# Substitutions in a nanobody against a TlpA family disulfide reductase

Target, a TlpA family protein disulfide reductase from Chryseobacterium: MGTHFPIENYKNSEGKNFNSNDLKGKISFINFWSTHCEPCLEELPYLNKLKELSGETINFIAITYDSKEKVDQFLTKKPFNFQHITDSGQELKSYFTLLRNPMTFIVDKNGNIQEITGTIEETKFEILQKIVKESF

Starting nanobody: QVKLQQSGGGLVQPGGSLRLSCAASESPPNPISSGWYRQAPGNQRELVATIESLGSTNYADSVKGRFTISRDNAKNTVYLQMNNLEPGDTAVYYCNLQQLGSGLRIVDYWGQGTQVTVSS

Backbone model:
């Protein structure tokens, strides 16, 4: 039985905390990153391709301590077609000892963590695209 | 609490082979990676090999092509197959399990250590 992913600790685009049930019904890929993280930038083509392959059947969410302004500036130069949660420095402090950027969490349809992985490169992309296909 | 029990190891001639095992006392709920580290006297513990939950592997340059990490999920066991052993591989080998703990905190567990001695 996997651990609940605490999406409710983060704020949606309206400034309200997510509901703990907001991920239920779809698999979610939740990516922790920053605009100044070279391995994060290197994996973006793979992340974008995974989203392209899944269509609307999977939630794709990116979480960063960077400000909305920094992320908006970054997106003018590089595509990153996820739902973006910005300004999360306070929420991310609870993970201080731990999460290296990038980290991707795969969360099942019940909102529970199934997989946790670091930088996505070609070998992991091939594994992950099979997971995306099997979700159909 | 997850406990890691190591086995394998011992004395071997250069060019020989050994297989180390690391069995976890229970299935961890959210495993991230498993790995092997080694420590020779007077040195810091160094990474030898890792395997992530998705199966991606990484190796120290000094062991690439000679060592293979693998996992048997049914047995909660991680293995290190060591081939073409050299005197420089002599060390105490420690297995590691990294999992997600409460509060999304990463937790490390360590095995008790296994001596590997490669003597000419």
């Amino acid at each position: 039985m996997g651990t609940h992913f605490p999406i409710e600790n983060y704020k949606n685009s309206e400034g309200k905390n997510f509901n703990s049930n907001d991920l239920k019904g779809k698999i979610s890929f939740i990516n922790f990153w920053s605009t100044h993280c070279e391995p994060c930038l290197e994996e973006l083509p793979y992340l974008n391709k995974l989203k392209e392959l899944s269509g609307e059947t999977i939630n794709f969410i990116a979480i960063t301590y960077d400000s909305k302004e920094k992320v908006d500036q970054f997106l003018t130069k590089k595509p990153f077609n996820f739902q973006h949660i910005t300004d999360s420095g306070q929420e991310l402090k609870s993970y201080f000892t731990l999460l290296r950027n990038p980290m991707t969490f795969i969360v099942d349809k019940n909102g529970n963590i199934q997989e946790i992985t670091g930088t996505i490169e070609e070998t992991k992309f091939e594994i992950l695209q099979k997971i995306v296909k099997e979700s159909f | 609490q997850v406990k890691l029990q190591q086995s394998g190891g011992g004395l071997v001639q250069p060019g020989g082979s050994l297989r180390l095992s690391c069995a976890a006392s229970e299935s961890p709920p959210n495993p991230i990676s498993s790995g092997w580290y080694r420590q020779a006297p007077g040195n810091q513990r160094e990474l030898v090999a890792t395997i992530e939950s998705l199966g991606s592997t990484n190796y120290a340059d000094s062991v690439k092509g000679r060592f293979t990490i693998s996992r048997d999920n049914a047995k909660n066991t991680v293995y290190l197959q060591m081939n073409n052993l050299e005197p420089g591989d002599t060390a105490v080998y420690y297995c590691n399990l990294q999992q997600l703990g409460s509060g999304l905190r990463i937790v490390d567990y360590w095995g008790q250590g296994t001596q590997v001695t490669v003597s000419s």

Residues are numbered sequentially along each chain, not by an antibody scheme. All structures and binding changes here were model predictions, not experimental observations.

The site combined the target's N-terminal loop, a strand and nearby helices. From the binder's CDR1, Asn30 hydrogen-bonded to target Thr3 and Ile32 rested on Ile116. CDR2 met target Glu115, Thr117, Lys124 and Leu128. From CDR3, Leu100 lay against target Phe105 and Ile116, and Leu104 against Pro6 and Tyr95. Each step was compared with the baseline, the best design up to that point.

## Step 1: N30Y

Binder Asn30 hydrogen-bonded to target Thr3. In the N30Y variant, the predicted interaction was weakened. The model could not place the binder reliably, perhaps because tyrosine was too bulky for this spot. The baseline stood.

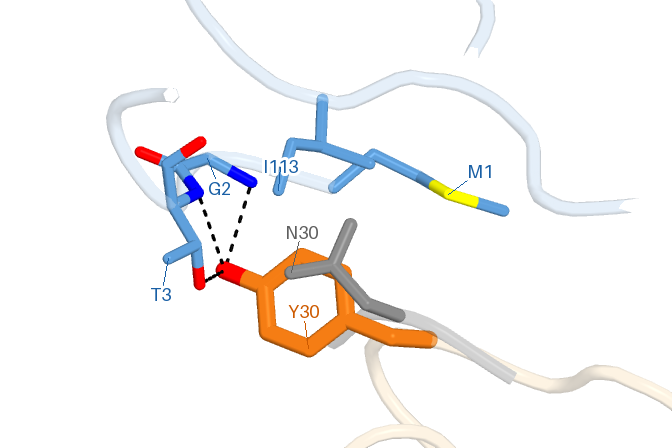
N30Y beside target Thr3 and Ile113, with the old side chain gray, the new one orange and target residues blue. Only one of the repeated predictions is pictured each time, with dashes for its possible hydrogen bonds; the description keeps to bonds found in a majority of the models.

## Step 2: Q98L

Binder Gln98, in CDR3, had no consistent target contact. Q98L was predicted to enhance affinity and became the baseline. The leucine only grazed target Leu99, while binder Leu104 gained target Phe105 and binder Leu54 lost Leu128. A nonpolar side chain probably suited this hydrophobic patch better than an amide.

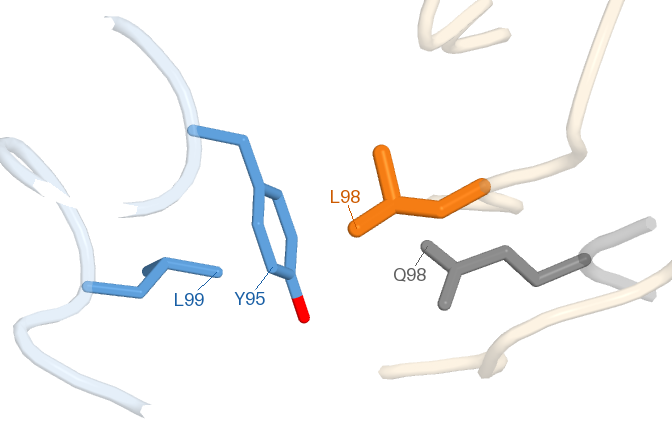
Q98L near target Tyr95 and Leu99.

## Step 3: N30S/L100V/S102P

Binder Asn30 bonded to target Thr3, Leu100 lay against Phe105 and Ile116, and Ser102 had no lasting contact. With N30S/L100V/S102P, the computed result was an improvement in binding, and all three were carried forward.

Ser30 hydrogen-bonded to both the side chain and backbone of target Thr3 and touched Ile113. Val100 kept the hydrophobic contacts and added a backbone hydrogen bond to Thr3, which Pro102 brushed. Binder Ser53 also gained a bond to the target's Ile116 backbone. Smaller side chains may have let the target's N-terminus settle closer, but no single substitution could be credited.

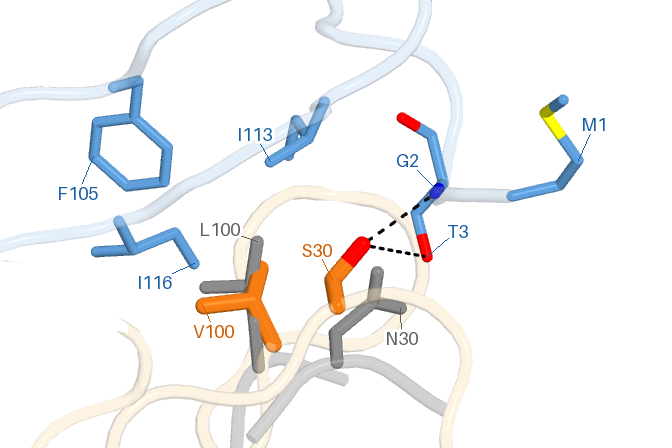
N30S and L100V with target Thr3, Phe105, Ile113 and Ile116.

## Step 4: L54K/L98N/P102G

Binder Leu54 rested on target Glu115 and Thr117, Leu98 now skimmed Tyr95, and Pro102 brushed Thr3. L54K/L98N/P102G sharply weakened predicted affinity and was dropped. No dependable complex emerged. Making two leucines polar while loosening CDR3 may have contributed.

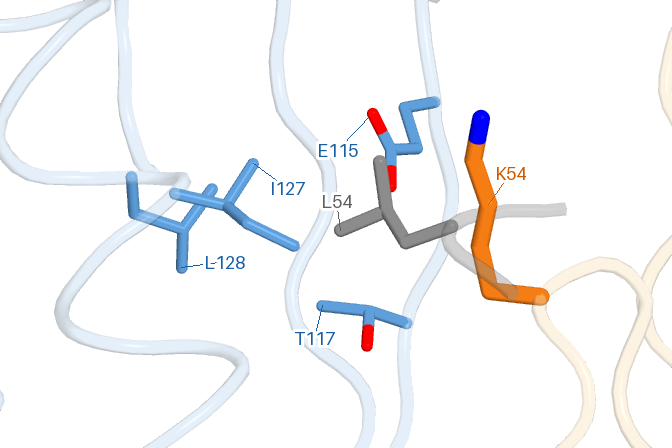
L54K near target Glu115, Thr117 and Leu128.

## Step 5: E52S/S53F/L104V

Binder Glu52 hydrogen-bonded to target Thr117 and the Gly118 backbone and formed a salt bridge with Lys124. Ser53 bonded to Glu115 and the Ile116 backbone, and Leu104 sat among target Phe5, Pro6, Phe32 and Phe105. E52S/S53F/L104V appeared highly detrimental to modelled binding and was discarded. The binder's placement became uncertain, plausibly because polar anchors and hydrophobic bulk were removed together.

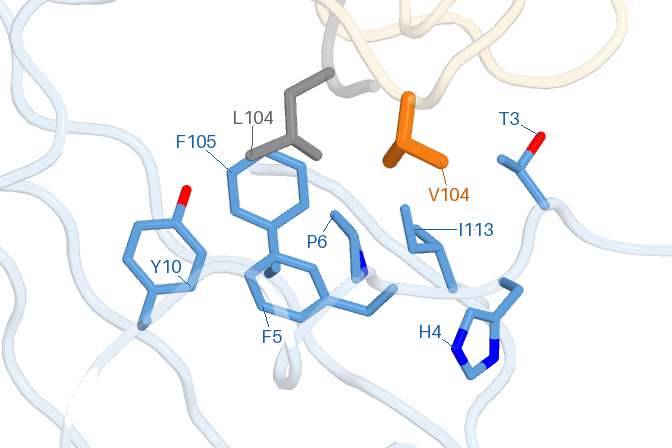
L104V among target Phe5, Pro6, Tyr10 and Phe105.

## Step 6: S30R

Binder Ser30 hydrogen-bonded to target Thr3 and touched Ile113. In the S30R variant, the predicted interaction was greatly weakened, so serine stayed. Arginine bonded to the Ile113 backbone instead of Thr3, and binder Val100 also lost its Thr3 bond. As with tyrosine, a large side chain seemed incompatible with holding the target's N-terminus.

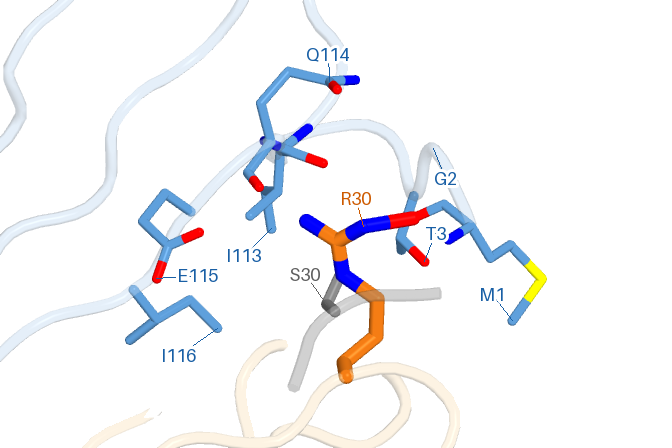
S30R with target Thr3, Ile113 and Glu115.

## Step 7: L54D

Binder Leu54 lay across target Glu115 and Thr117. L54D was computed to reduce affinity and was not kept. Aspartate hydrogen-bonded to Thr117, but binder Glu52 lost its own bond there and Ser53 lost its bond to Glu115. A carboxylate near target Glu115 and binder Glu52 probably brought repulsion where leucine had offered nonpolar cover.

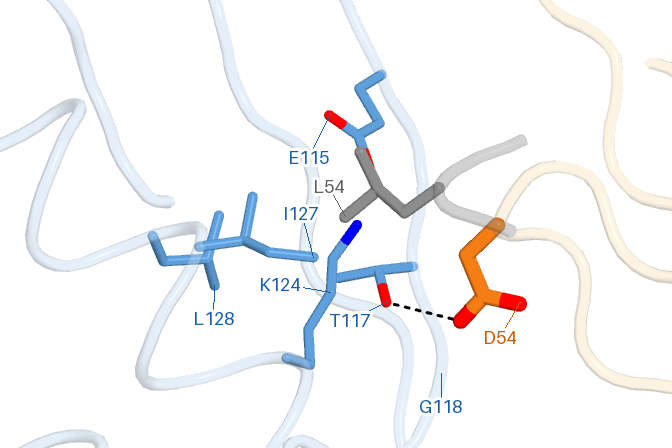
L54D near target Glu115, Thr117 and Lys124.

## Step 8: S34D/Q99L/G101A

Binder Ser34 and Gln99 had no regular target contact, and Gly101 grazed Thr3. With S34D/Q99L/G101A, the expected result was a large improvement in binding, and this became the baseline.

The new residues made no more contact than the old. Elsewhere, binder Ile32 reached target Leu99, Glu52 settled against Thr117, and binder Leu98 met target Leu98, while contacts with target Leu92 and the Ile116 backbone lapsed. The substitutions may have reshaped or steadied the loops, but the contacts did not reveal which mattered.

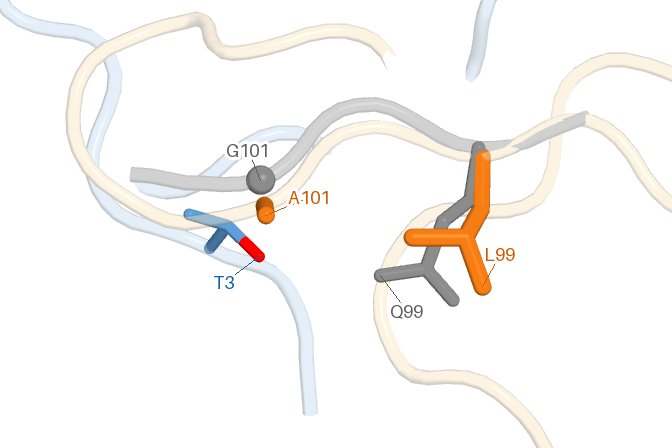
G101A and Q99L with target Thr3.

## Step 9: V100A/L104F/R105N

Binder Val100 bonded to target Thr3 and nestled against Phe105, Ile113 and Ile116. Leu104 occupied its aromatic cluster, with a backbone bond to target Ser94, which Arg105 skimmed. V100A/L104F/R105N strongly weakened predicted affinity and was set aside.

Ala100 only brushed target Thr3 and Ile116. Phe104 gained Ile113 but lost Phe32 and the Ser94 bond, and Asn105 made no lasting contact. Alanine may have underfilled its space while the ring fitted differently from leucine.

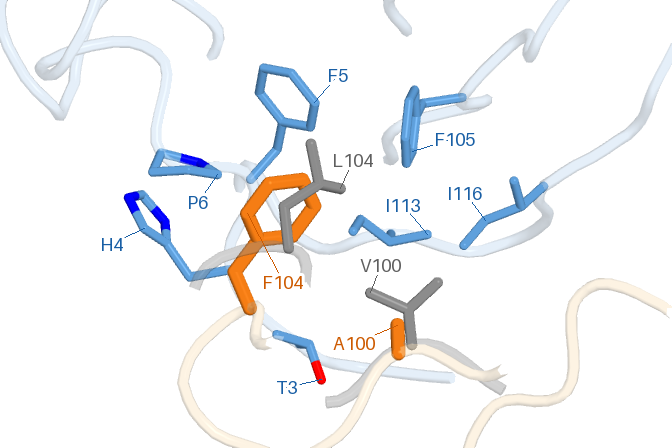
L104F and V100A with target Phe5, Pro6, Phe105 and Ile116.

## Step 10: E52Y/L54N/L98H

Binder Glu52 engaged target Thr117, Gly118 and Lys124, Leu54 covered Glu115 and Thr117, and Leu98 met target Leu98. E52Y/L54N/L98H appeared very harmful to computed binding, and the baseline stood. The model found no trustworthy arrangement, possibly because the salt bridge and both leucines were gone.

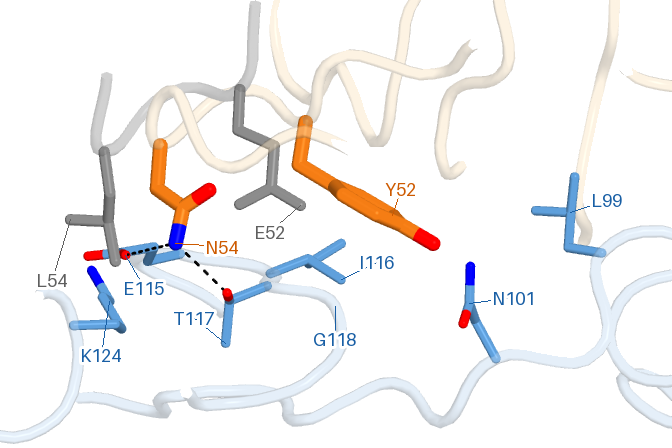
E52Y and L54N near target Glu115, Thr117 and Lys124.

## Step 11: S30T/E52Q/D108F

Binder Ser30 held target Thr3, Glu52 paired with Lys124, and Asp108 lay against target Leu98. In the S30T/E52Q/D108F variant, the predicted interaction was much weaker, and nothing was kept. The complex was too uncertain to read. Glutamine could not form the salt bridge, but the other substitutions may also have mattered.

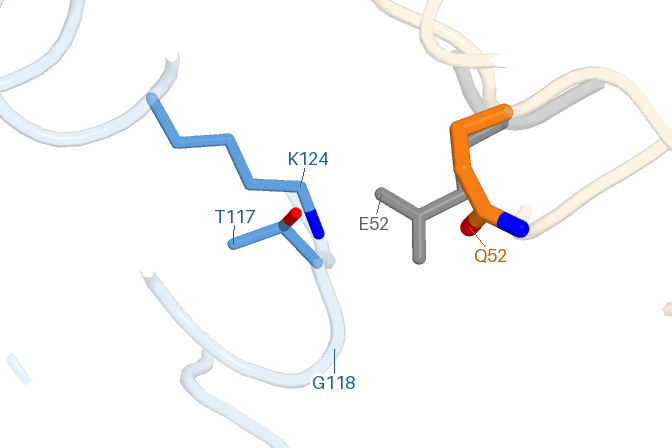
E52Q, laid onto the earlier design's pose, with target Thr117, Gly118 and Lys124.

## Step 12: I32L/L104G/R105K

Binder Ile32 touched target Leu99 and Ile116, Leu104 sat in the aromatic cluster, and Arg105 skimmed Ser94. I32L/L104G/R105K was predicted to reduce affinity severely and was dropped. No reliable binding mode was found. Removing the Leu104 side chain was the most drastic change and a plausible, unisolated cause.

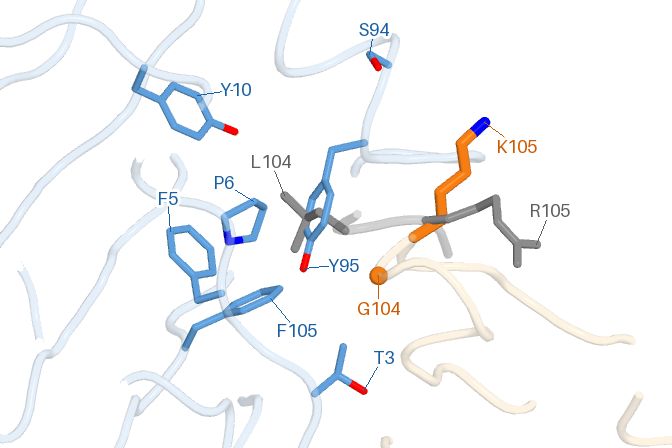
L104G and R105K near target Phe5, Pro6, Ser94 and Phe105.

## Step 13: L98Q/V100A/A101G

Binder Leu98 met target Leu98, Val100 rested on Phe105, Ile113 and Ile116, and Ala101 grazed Thr3. With L98Q/V100A/A101G, the modelled result was a large loss of binding, so the baseline remained. Gln98 only skimmed target Tyr95 and Leu99, and Gly101 still grazed Thr3. Ala100 kept the backbone bond to Thr3 but none of valine's packing. Reduced hydrophobic contact was the likely cost.

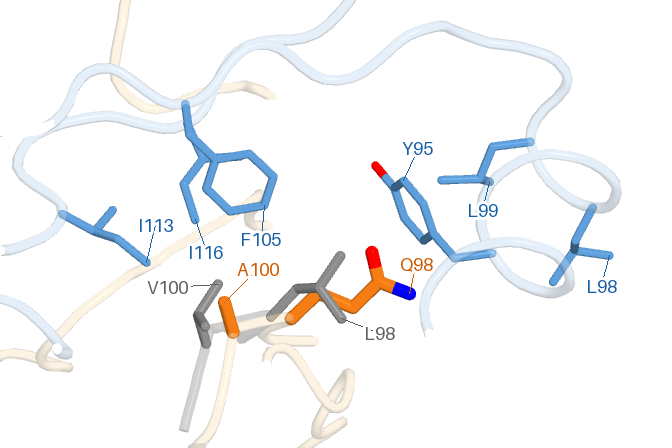
V100A and L98Q with target Leu98, Leu99, Phe105 and Ile116.

## Step 14: S53V

Binder Ser53 hydrogen-bonded to target Glu115. S53V markedly weakened predicted affinity and was discarded. Valine touched Glu115 without bonding, and the interface shifted, with binder Ile32 leaving target Leu99 and binder Leu98 leaving target Leu98. Methyl groups beside a carboxylate were probably a poor substitute for a hydroxyl.

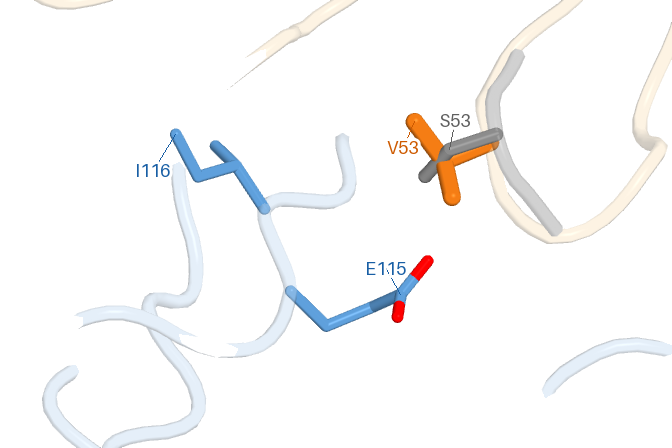
S53V beside target Glu115 and Ile116.

## Step 15: P31V/E52K/S53N

Binder Pro31 brushed target Ile116, Glu52 paired with Lys124, and Ser53 bonded to Glu115. P31V/E52K/S53N appeared strongly detrimental to predicted binding and was not adopted. The model could not settle on a placement. Lys52 would have faced target Lys124, so repulsion was one possible cause.

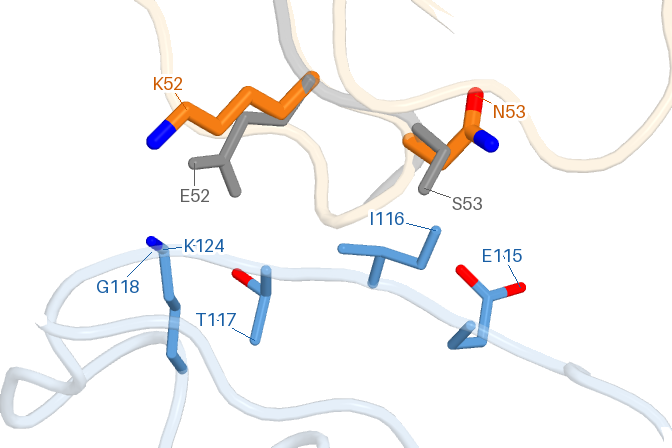
E52K and S53N, laid onto the earlier design's pose, with target Glu115, Thr117 and Lys124.

## Step 16: I32F/A101I/D108Y

Binder Ile32 touched target Leu99 and Ile116, Ala101 grazed Thr3, and Asp108 lay against target Leu98. In the I32F/A101I/D108Y variant, the computed interaction was greatly weakened, and the baseline held. The binder's position was again doubtful. Every side chain had grown, which suggested crowding.

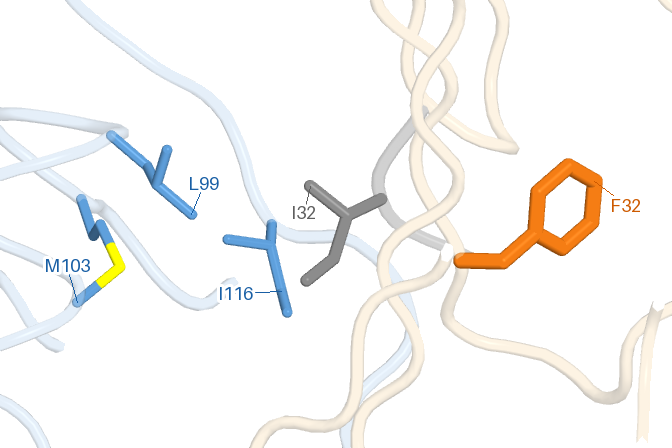
I32F near target Leu99, Met103 and Ile116.

## Step 17: L98Q

Binder Leu98 rested against target Leu98. L98Q was predicted to reduce affinity substantially, so leucine stayed. Glutamine held no stable contact, and binder Ile32 lost target Leu99 while Val100 lost Phe105. This reversal of step 2 suggested that the leucine also supported neighboring contacts.

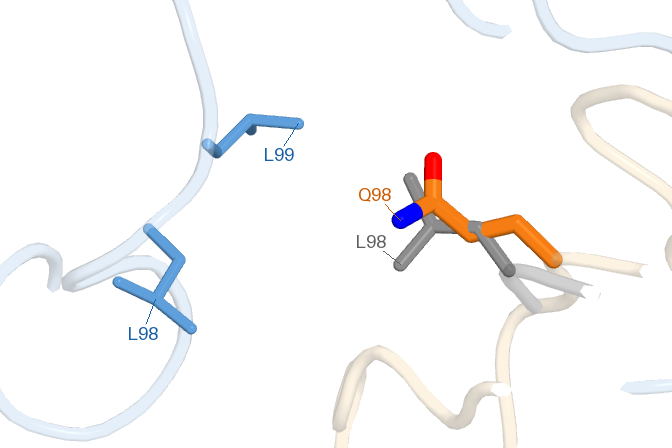
L98Q with target Leu98 and Leu99.

## The best design and what the target wanted

The best design came from step 8 and carried N30S/S34D/Q98L/Q99L/L100V/G101A/S102P. It was predicted to bind far better than the start, with a confidently modelled interface.

Final sequence: QVKLQQSGGGLVQPGGSLRLSCAASESPPSPISDGWYRQAPGNQRELVATIESLGSTNYADSVKGRFTISRDNAKNTVYLQMNNLEPGDTAVYYCNLLLVAPGLRIVDYWGQGTQVTVSS

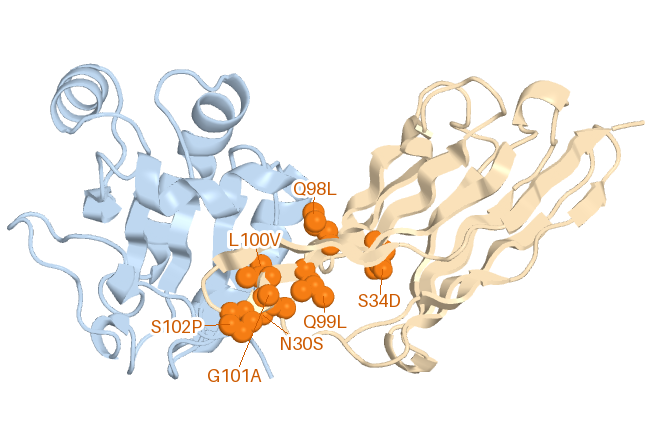
The final complex, with the target pale blue, the binder pale orange and side chains changed from the start as orange spheres.

The predictions favored a hydrophobic CDR3 flanked by specific polar contacts. Single substitutions gave the clearest evidence: a small polar residue at binder position 30 for target Thr3, serine at 53 for Glu115, leucine at 54 over Glu115 and Thr117, and leucine at 98 against the target's Leu98–Leu99 patch.

Other preferences rested on contacts and combined substitutions. These were binder Glu52 opposite target Lys124, medium-sized aliphatic residues at 32 and 100 against target Ile116, and Leu104 among target Phe5, Pro6, Phe32 and Phe105. Binder Ile106, never varied, covered target Tyr95, Leu98 and Leu99. Binder Asp34, Leu99 and Ala101 were favored as a set despite little direct contact.

The predictions argued against bulk at binder position 30, losing the hydroxyl at 53, an acid at 54 and a polar residue at 98. More tentatively, they disfavored removing the negative charge at 52, shrinking 100 to alanine or resizing 104.